# Designing a nanobody against LpqH

A lone histidine sits on a strand of the lipoprotein LpqH from Mycolicibacterium, its polar ring close to a patch of valines and an isoleucine. This surface is the site addressed here by a 116-residue nanobody. Every structure and every effect on binding below comes from computation, not experiment.

Target sequence: MNKLLLTVCATGTMLVAGCSGGGASETDALKLGDTDLGPVSSVSCSTDDGLTTITIDAAEKTVVKVTEEEEPTVRSVHIGEVGSSDRALVFIDAVSATGPEVTHQDRRYTIKGTGLGTSGDANQPVDTTFEIDVTCPK

Starting binder: EVQLQASGGGLVQAGGSLRLSCAASRSISGPIFLGWYRQAPGKQRELVASIIFRDVKYYPDSVKGRFAISRDNAENTVYLQMNSLKPEDTAVYYCNTRDDDMREFWGQGTQVTVSS

This is the structural model for those sequences.
């Protein structure tokens, strides 16, 4: 009669395994124009009412909203902080005729496009490219 | 939660002016986006003015130079000044805000009718 070895599982309390400080793989990337805003320190994703919010902690906090469709579309991108950052960008679908390019495979999102950027003078919007390549944690 | 109410619409002759107001139930100094949209019968809702970030203003070509958006943070009110009005400006006008998480809040609209 087999006496199976007892498998002792450490209680995963506080093992925030999905929240490791790197929340971020080495491949996570965030760019504003030619500026690399990495390293990415954390990524969190939540979906509510068919809309996925991706929150990215890096040199500038970034929030992305994408639709949860077969071919997702970007509803908004916000890089930086209102009123306190000289490196900020906003994309809003209603303000732009052309939406960002989105690729979504498994938990990985690649988003590239152009938004309204501010750099030192928030009163004059400048078309500014951005690139986001992040993986939602499990 | 933000409640918005647009007002100030009415009937005006072509070439005339109107000022719309959007009263907010809480501070409008925080939202990343303040916007005015319009919708004519049978048409899609379209943006006609916005304030992005602190005071970056954006207008589509159809109204640029004729419409001006502003806000009064002390009164929690967003304004749309509409000058040189044309019959094609006839629509229901709505205000909208978006917070730092890009959540949208919409007000009830106000009718603007421009007669020739």
């Amino acid at each position: 009669m087999n006496k199976l070895l007892l498998t002792v599982c450490a209680t995963g309390t506080m093992l925030v395994a999905g929240c490791s400080g790197g929340g971020a793989s080495e491949t996570d990337a965030l760019k504003l124009g030619d500026t690399d805003l990495g390293p990415v320190s954390s990524v969190s994703c939540s979906t509510d009412d068919g809309l996925t919010t991706i929150t990215i902690d890096a040199a500038e906090k970034t929030v992305v909203k994408v639709t949860e469709e077969e071919e997702p579309t970007v509803r908004s991108v916000h890089i930086g902080e209102v009123g306190s950052s000289d490196r900020a960008l906003v994309f809003i679908d209603a303000v732009s005729a052309t939406g960002p390019e989105v690729t979504h495979q498994d938990r990985r999102y690649t988003i590239k496009g152009t938004g309204l950027g501010t750099s030192g003078d928030a009163n004059q919007p400048v078309d500014t490219t951005f690139e986001i390549d992040v993986t939602c944690p499990k | 939660e933000v409640q918005l109410q647009a007002s100030g619409g009415g009937l005006v002759q072509a070439g005339g002016s109107l000022r719309l107001s959007c009263a907010a139930s809480r501070s409008i100094s925080g939202p990343i986006f303040l916007g005015w949209y319009r919708q004519a019968p049978g048409k899609q809702r379209e943006l006609v003015a916005s304030i992005i970030f602190r005071d970056v203003k954006y207008y589509p070509d159809s109204v640029k130079g004729r419409f001006a958006i502003s806000r009064d943070n002390a009164e929690n009110t967003v304004y749309l000044q509409m000058n040189s009005l044309k019959p094609e400006d006839t629509a229901v006008y709505y205000c909208n805000t978006r917070d730092d998480d890009m959540r949208e809040f919409w007000g009830q609209g106000t009718q603007v009718t421009v007669s020739s």

Numbering runs sequentially along each chain and follows no antibody scheme. All mutations are in the binder, whose variable loops are CDR1, CDR2 and CDR3. Each trial is built on, and compared with, the best design so far, called the incumbent.

## Trial 1: p.Ile32Phe and p.Tyr58Glu

The variant with p.Ile32Phe and p.Tyr58Glu is predicted to bind far worse. In the incumbent, CDR1's Ile32 rests against target His78, Val82 and Val90, while CDR2's Tyr58 covers target Val95. The variant cannot be placed reliably. A bulky ring may crowd the first site, and a carboxylate may suit the second poorly, but this trial cannot separate the two.

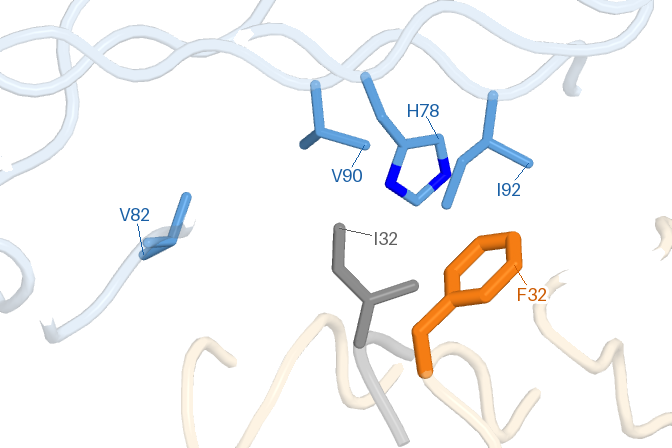
Close-up of p.Ile32Phe, with the old side chain gray, the new one orange, and target His78, Val82, Val90 and Ile92 blue. The close-ups each come from a single predicted structure, whose polar contacts are dashed; the discussion ignores those that don't recur across predictions.

## Trial 2: p.Val56Thr and p.Glu104Ala

The computed verdict on p.Val56Thr with p.Glu104Ala is much weaker binding. CDR2's Val56 meets target Asn123 and Pro125, and CDR3's Glu104 forms a salt bridge with target Arg75. Threonine adds a hydroxyl to a nonpolar side chain, while alanine removes the charge pairing. No dependable complex emerges, and either mutation could be responsible.

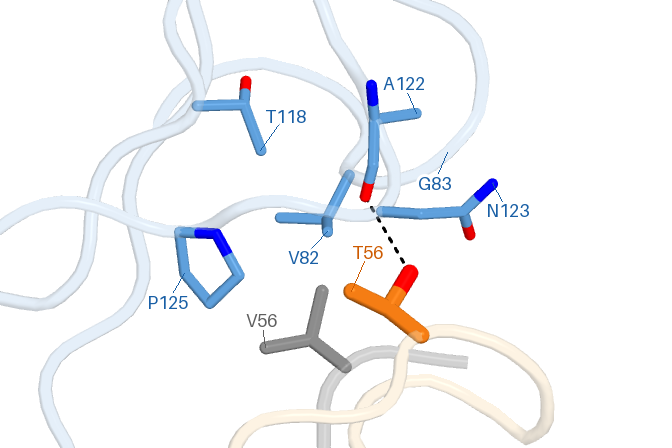
The p.Val56Thr site, with target Ala122, Asn123 and Pro125 among its neighbors.

## Trial 3: p.Ser50Thr

For p.Ser50Thr, predicted affinity declines. Ser50 in CDR2 only grazes target Val95, and the variant's placement is uncertain. So slight a contact does not explain the loss.

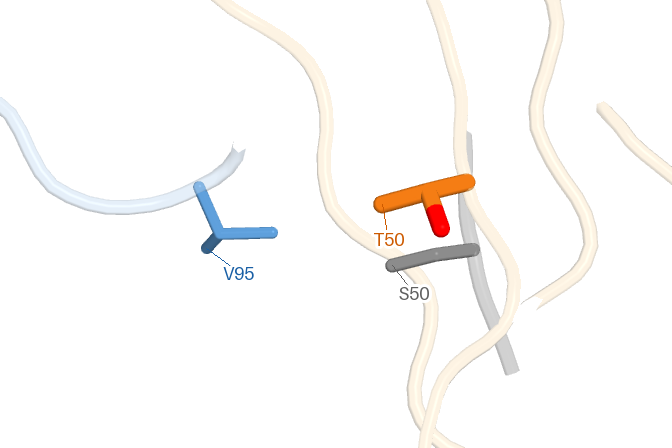
The p.Ser50Thr mutation beside target Val95.

## Trial 4: p.Arg98Gly

Were the binder to take on p.Arg98Gly, the expected result would be weaker binding. CDR3's Arg98 lies against target Ile92 and pairs its charge with target Asp93. Glycine can do neither and may also loosen the loop, although there is no trustworthy pose to confirm this.

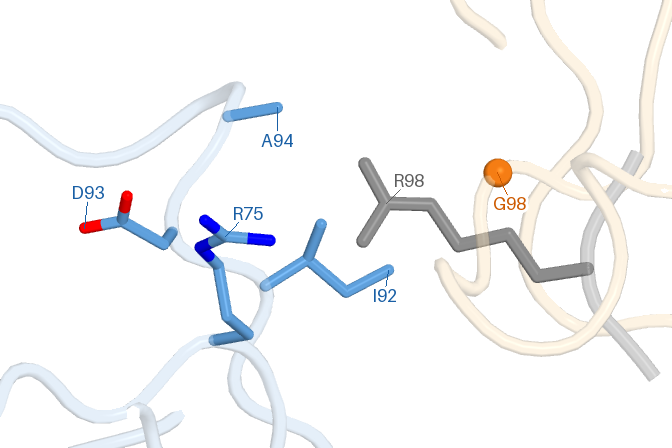
The p.Arg98Gly site with target Arg75, Ile92, Asp93 and Ala94.

## Trial 5: p.Ile52Glu

The p.Ile52Glu variant is expected to bind far worse. Ile52 in CDR2 nestles against target Val90 and Val95, whereas the variant finds no convincing fit. Burying a carboxylate against valines would strip away its water without supplying a polar partner, a likely source of the penalty.

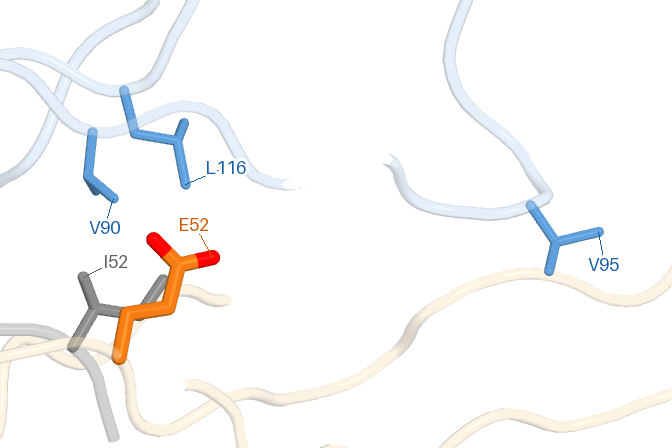
The p.Ile52Glu mutation facing target Val90, Val95 and Leu116.

## Trial 6: p.Met102Lys

For p.Met102Lys, the modelled verdict is a large loss of binding. Met102 in CDR3 reaches target Lys65, Ser76, His78, Val90 and Ile92. Lysine is also long and flexible, but its charged tip probably fares badly near the target's lysine and nonpolar side chains. Its actual placement remains unresolved.

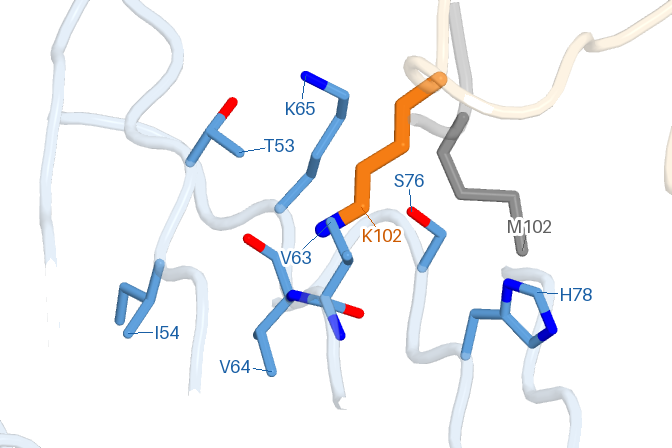
The p.Met102Lys variant overlaid on the earlier design's pose, near target Lys65, Ser76 and His78.

## Trial 7: p.Phe53Leu

With p.Phe53Leu, computed affinity improves. Phe53 in CDR2 touches target Leu89, Val90 and Thr118. Leucine keeps the latter two and exchanges Leu89 for Val82, Leu116 and Pro125. The smaller, branched side chain seems to settle better into this largely nonpolar patch, even though the binder's framework Leu47 loses target Val95. The mutation is carried forward.

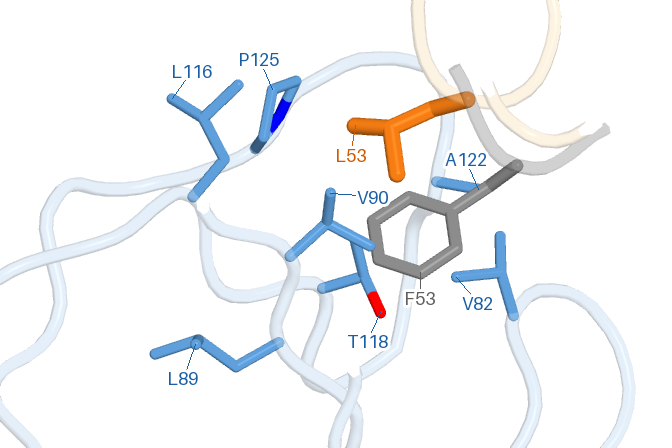
The p.Phe53Leu site among target Val82, Leu89, Val90, Leu116, Thr118 and Pro125.

## Trial 8: p.Ile52Leu

Adopting p.Ile52Leu would bring a large predicted loss of binding. In the current incumbent, Ile52 leans on target Val95; with leucine, no reliable arrangement appears. Since both glutamate and leucine fare badly, this position seems to need isoleucine's shape, branched close to the backbone, as well as its nonpolar character.

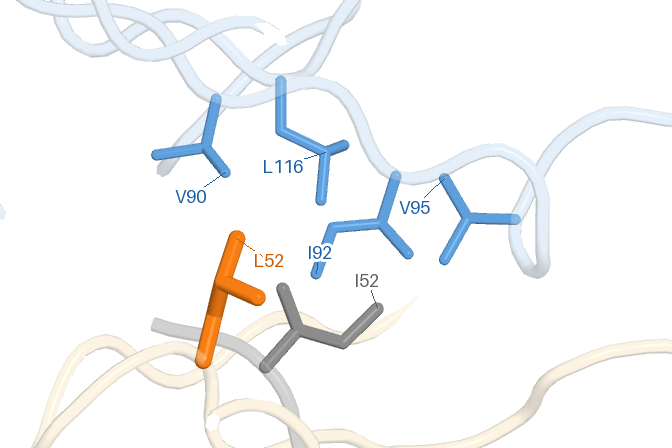
The p.Ile52Leu mutation with target Val90, Ile92, Val95 and Leu116.

## Trial 9: p.Tyr58Gln

The p.Tyr58Gln variant is modelled as binding far worse. Binder Tyr58 sits against target Val95, which glutamine only brushes. A flexible polar amide is probably a poor substitute for the broad face of an aromatic ring.

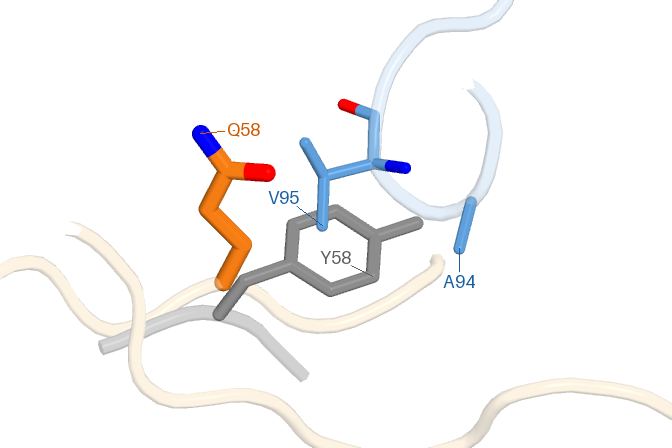
The p.Tyr58Gln site beside target Ala94 and Val95.

## Trial 10: p.Arg98Gln

The predicted verdict on p.Arg98Gln is sharply worsened binding. Here binder Arg98 donates a hydrogen bond to the backbone of target Arg75, as well as touching Ile92 and pairing with Asp93. Glutamine holds no lasting contact. Together with the glycine result, this suggests that arginine's reach and positive charge matter.

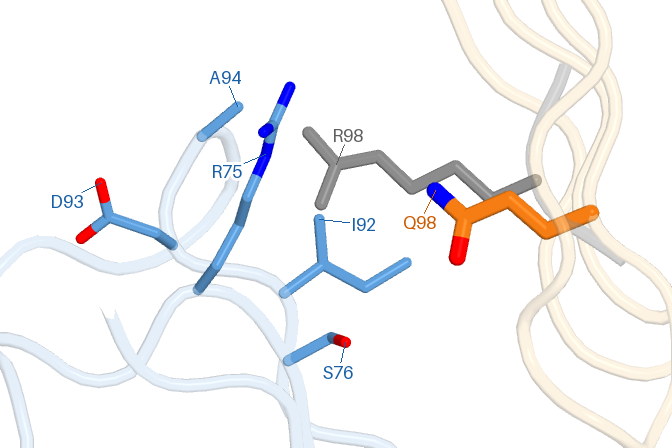
The p.Arg98Gln mutation near target Arg75, Ser76, Ile92, Asp93 and Ala94.

## Trial 11: p.Ile32Leu

For p.Ile32Leu, modelled affinity declines steeply. Binder Ile32 presses on target His78 and Val90, while leucine merely skims His78 and Ile92.

The effects spread. Binder Leu53 loses target Thr118, binder Arg98 loses target Ile92, and binder Asp100 loses a backbone hydrogen bond with target His78. New contacts from binder Ile52 to target Leu116 and from binder Asp101 to target Lys65 apparently fail to compensate. Moving one branch point seems enough to unsettle the neighboring loops.

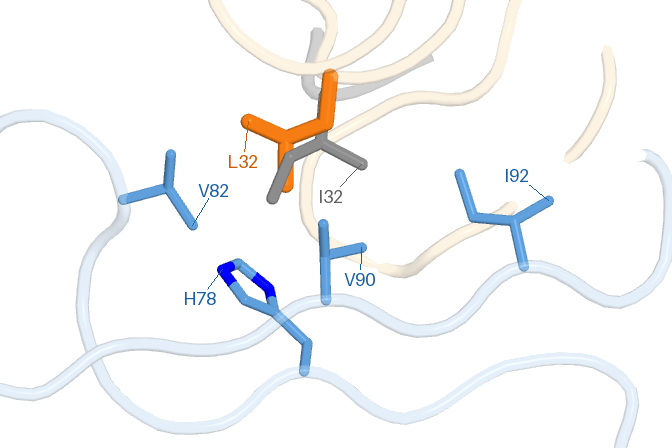
The p.Ile32Leu site with target His78, Val82, Val90 and Ile92.

## Trial 12: p.Tyr58Arg

Were the binder to carry p.Tyr58Arg, binding would be expected to weaken. Arginine gives up tyrosine's hold on target Val95 and scarcely reaches Leu116 and Pro125. Binder Phe33 picks up Val95, but binder Ile32, Leu53 and Asp100 lose their respective contacts with target Val90, Leu116 and His78. A charged chain appears ill suited to this nonpolar surface.

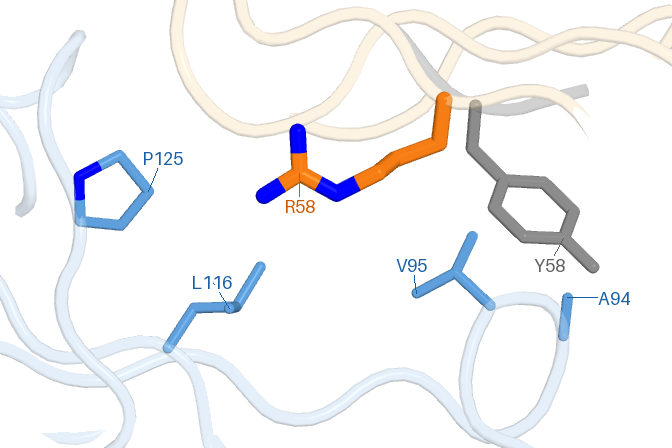
The p.Tyr58Arg mutation near target Ala94, Val95, Leu116 and Pro125.

## Trial 13: p.Arg54Gly and p.Asp101Asn

The variant with p.Arg54Gly and p.Asp101Asn is predicted to bind better. In the incumbent, CDR2's Arg54 touches target Ala122, and CDR3's Asp101 forms a salt bridge with target Lys61. Afterward, Gly54 has no persistent partner and Asn101 just brushes target Leu51.

The binder also shifts on the target. Its Ile32 trades target His78 and Val90 for Ile92, its Leu47 moves from target Ala94 to Val95, and its Ile52 regains target Val90. Glycine's backbone freedom may permit this reseating, though this trial alone cannot credit either mutation. Both are carried forward.

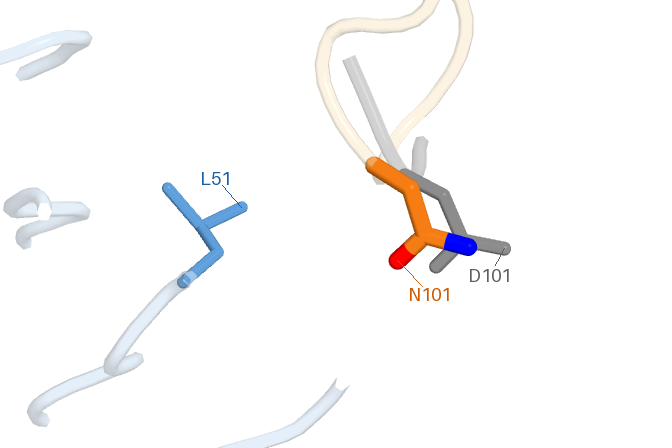
The p.Asp101Asn site beside target Leu51, with the earlier binder superimposed on the variant's pose.

## Trial 14: p.Tyr58Leu

The computed verdict on p.Tyr58Leu is much poorer binding. Leucine retains tyrosine's contacts with target Val95 and Leu116, but nearby binder Val56 loses target Val90, Leu116 and Pro125. Given the other replacements at this position, the ring probably both covers the target and helps position CDR2.

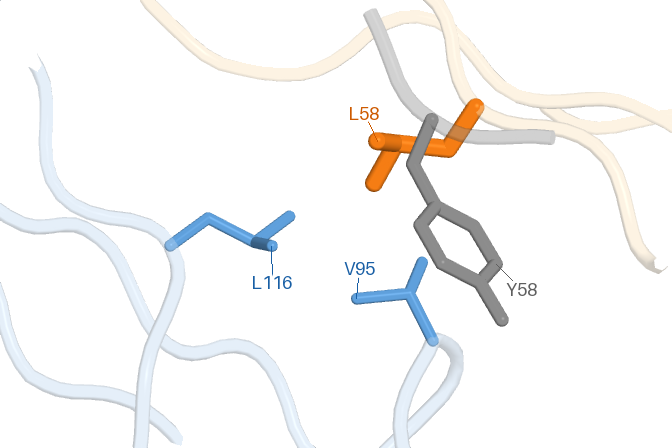
The p.Tyr58Leu mutation against target Val95 and Leu116.

## Trial 15: p.Leu53Phe

With p.Leu53Phe, predicted affinity improves. In the shifted pose, binder Leu53 faces target His78 and Val90. Phenylalanine keeps both and extends to Ser76, although binder Ile32 loses target Ile92. The restored phenylalanine is carried forward.

This reverses trial 7, probably because position 53 now faces a different surface, where a flat ring can lie across the strands beside the histidine. A side-chain preference can depend on the pose in which it is tested.

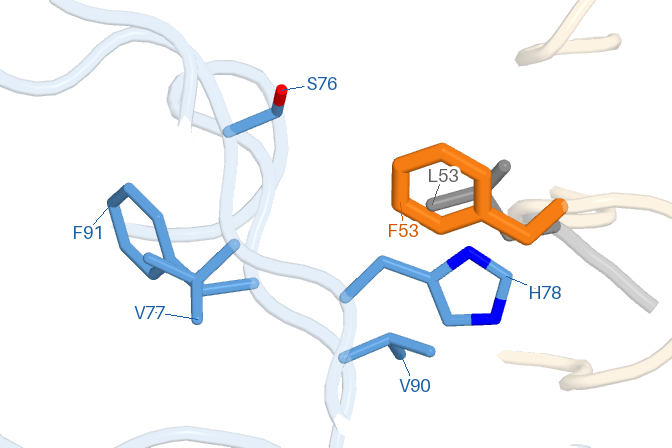
The p.Leu53Phe site with target Ser76, Val77, His78, Val90 and Phe91.

## Trial 16: p.Asn101Asp

Taking on p.Asn101Asp would leave predicted binding about the same. Either side chain only grazes target Leu51. Target Ile92 gains binder Ile32 and Arg98 as partners and loses Met102, while Arg98 leaves target Ala94. The incumbent keeps Asn101, but the indifference to this reversal points to p.Arg54Gly as the useful mutation in trial 13.

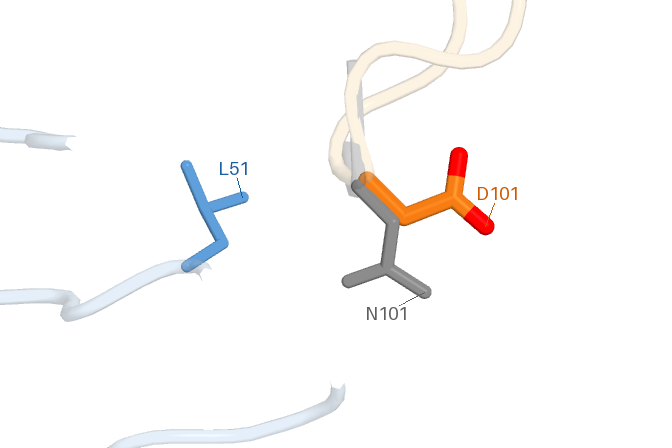
The p.Asn101Asp mutation beside target Leu51.

## Trial 17: p.Phe53Val

The p.Phe53Val variant is expected to bind far worse. Valine keeps target His78 but lets go of Ser76 and Val90. Binder Asp55 also loses target Val82, and binder Val56 loses target Val90 and Leu116. A new backbone hydrogen bond between binder Met102 and target Arg75 does not make up the difference. Valine seems too short for a gap that leucine spans and phenylalanine fills better.

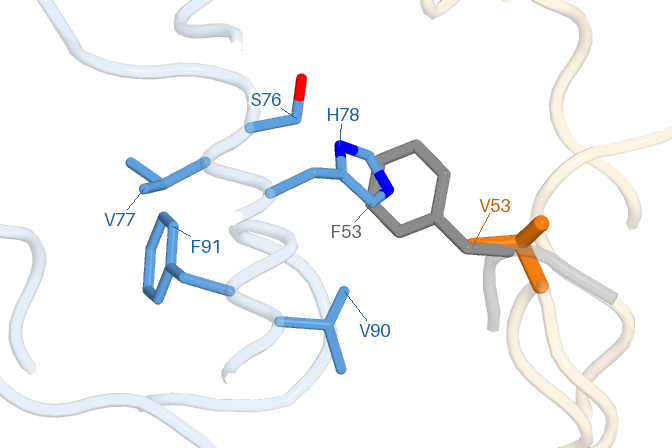
The p.Phe53Val site with target Ser76, Val77, His78, Val90 and Phe91.

## What LpqH wants from a binder

The best design is the incumbent from trial 15: EVQLQASGGGLVQAGGSLRLSCAASRSISGPIFLGWYRQAPGKQRELVASIIFGDVKYYPDSVKGRFAISRDNAENTVYLQMNSLKPEDTAVYYCNTRDDNMREFWGQGTQVTVSS

It differs from the start only by p.Arg54Gly and p.Asp101Asn, yet it is predicted to bind far better, with a confidently modelled interface.

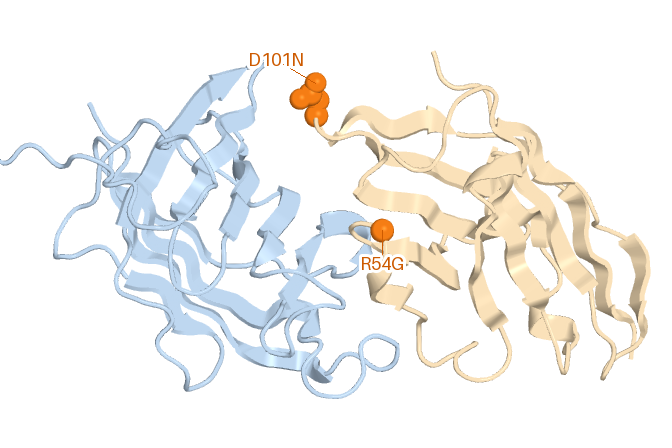
The final complex, with the target pale blue, the binder pale orange, and side chains that differ from the start as orange spheres.

The predictions favor a closely fitted, largely nonpolar CDR2. Its Ile52 meets target Val90 and Ile92, its Phe53 spans target Ser76, His78 and Val90, and its Tyr58 covers target Val95 and Leu116. Binder Val56 lies against target Val82, Val90, Leu116 and Pro125, though it is never mutated alone. Glycine is preferred to arginine at binder position 54, apparently for the pose it allows.

In CDR3, the predictions favor a long, positive arginine at 98 to pair with target Asp93, despite the like charge of nearby target Arg75. At 102 they favor uncharged methionine, which touches target Leu51, Lys65, Arg75 and Ile92. Binder Asp100 adds a salt bridge and a backbone hydrogen bond with target Lys65, while position 101 accepts asparagine or aspartate.

The computed results argue against adding charge at binder positions 52, 58 or 102, shortening Arg98, enlarging Ser50 to threonine, or shrinking position 53 to valine. They also warn against trusting swaps that look conservative: leucine in place of Ile32, Ile52 or Tyr58 is costly in the poses tested, so this surface appears to select for shape as much as for hydrophobicity.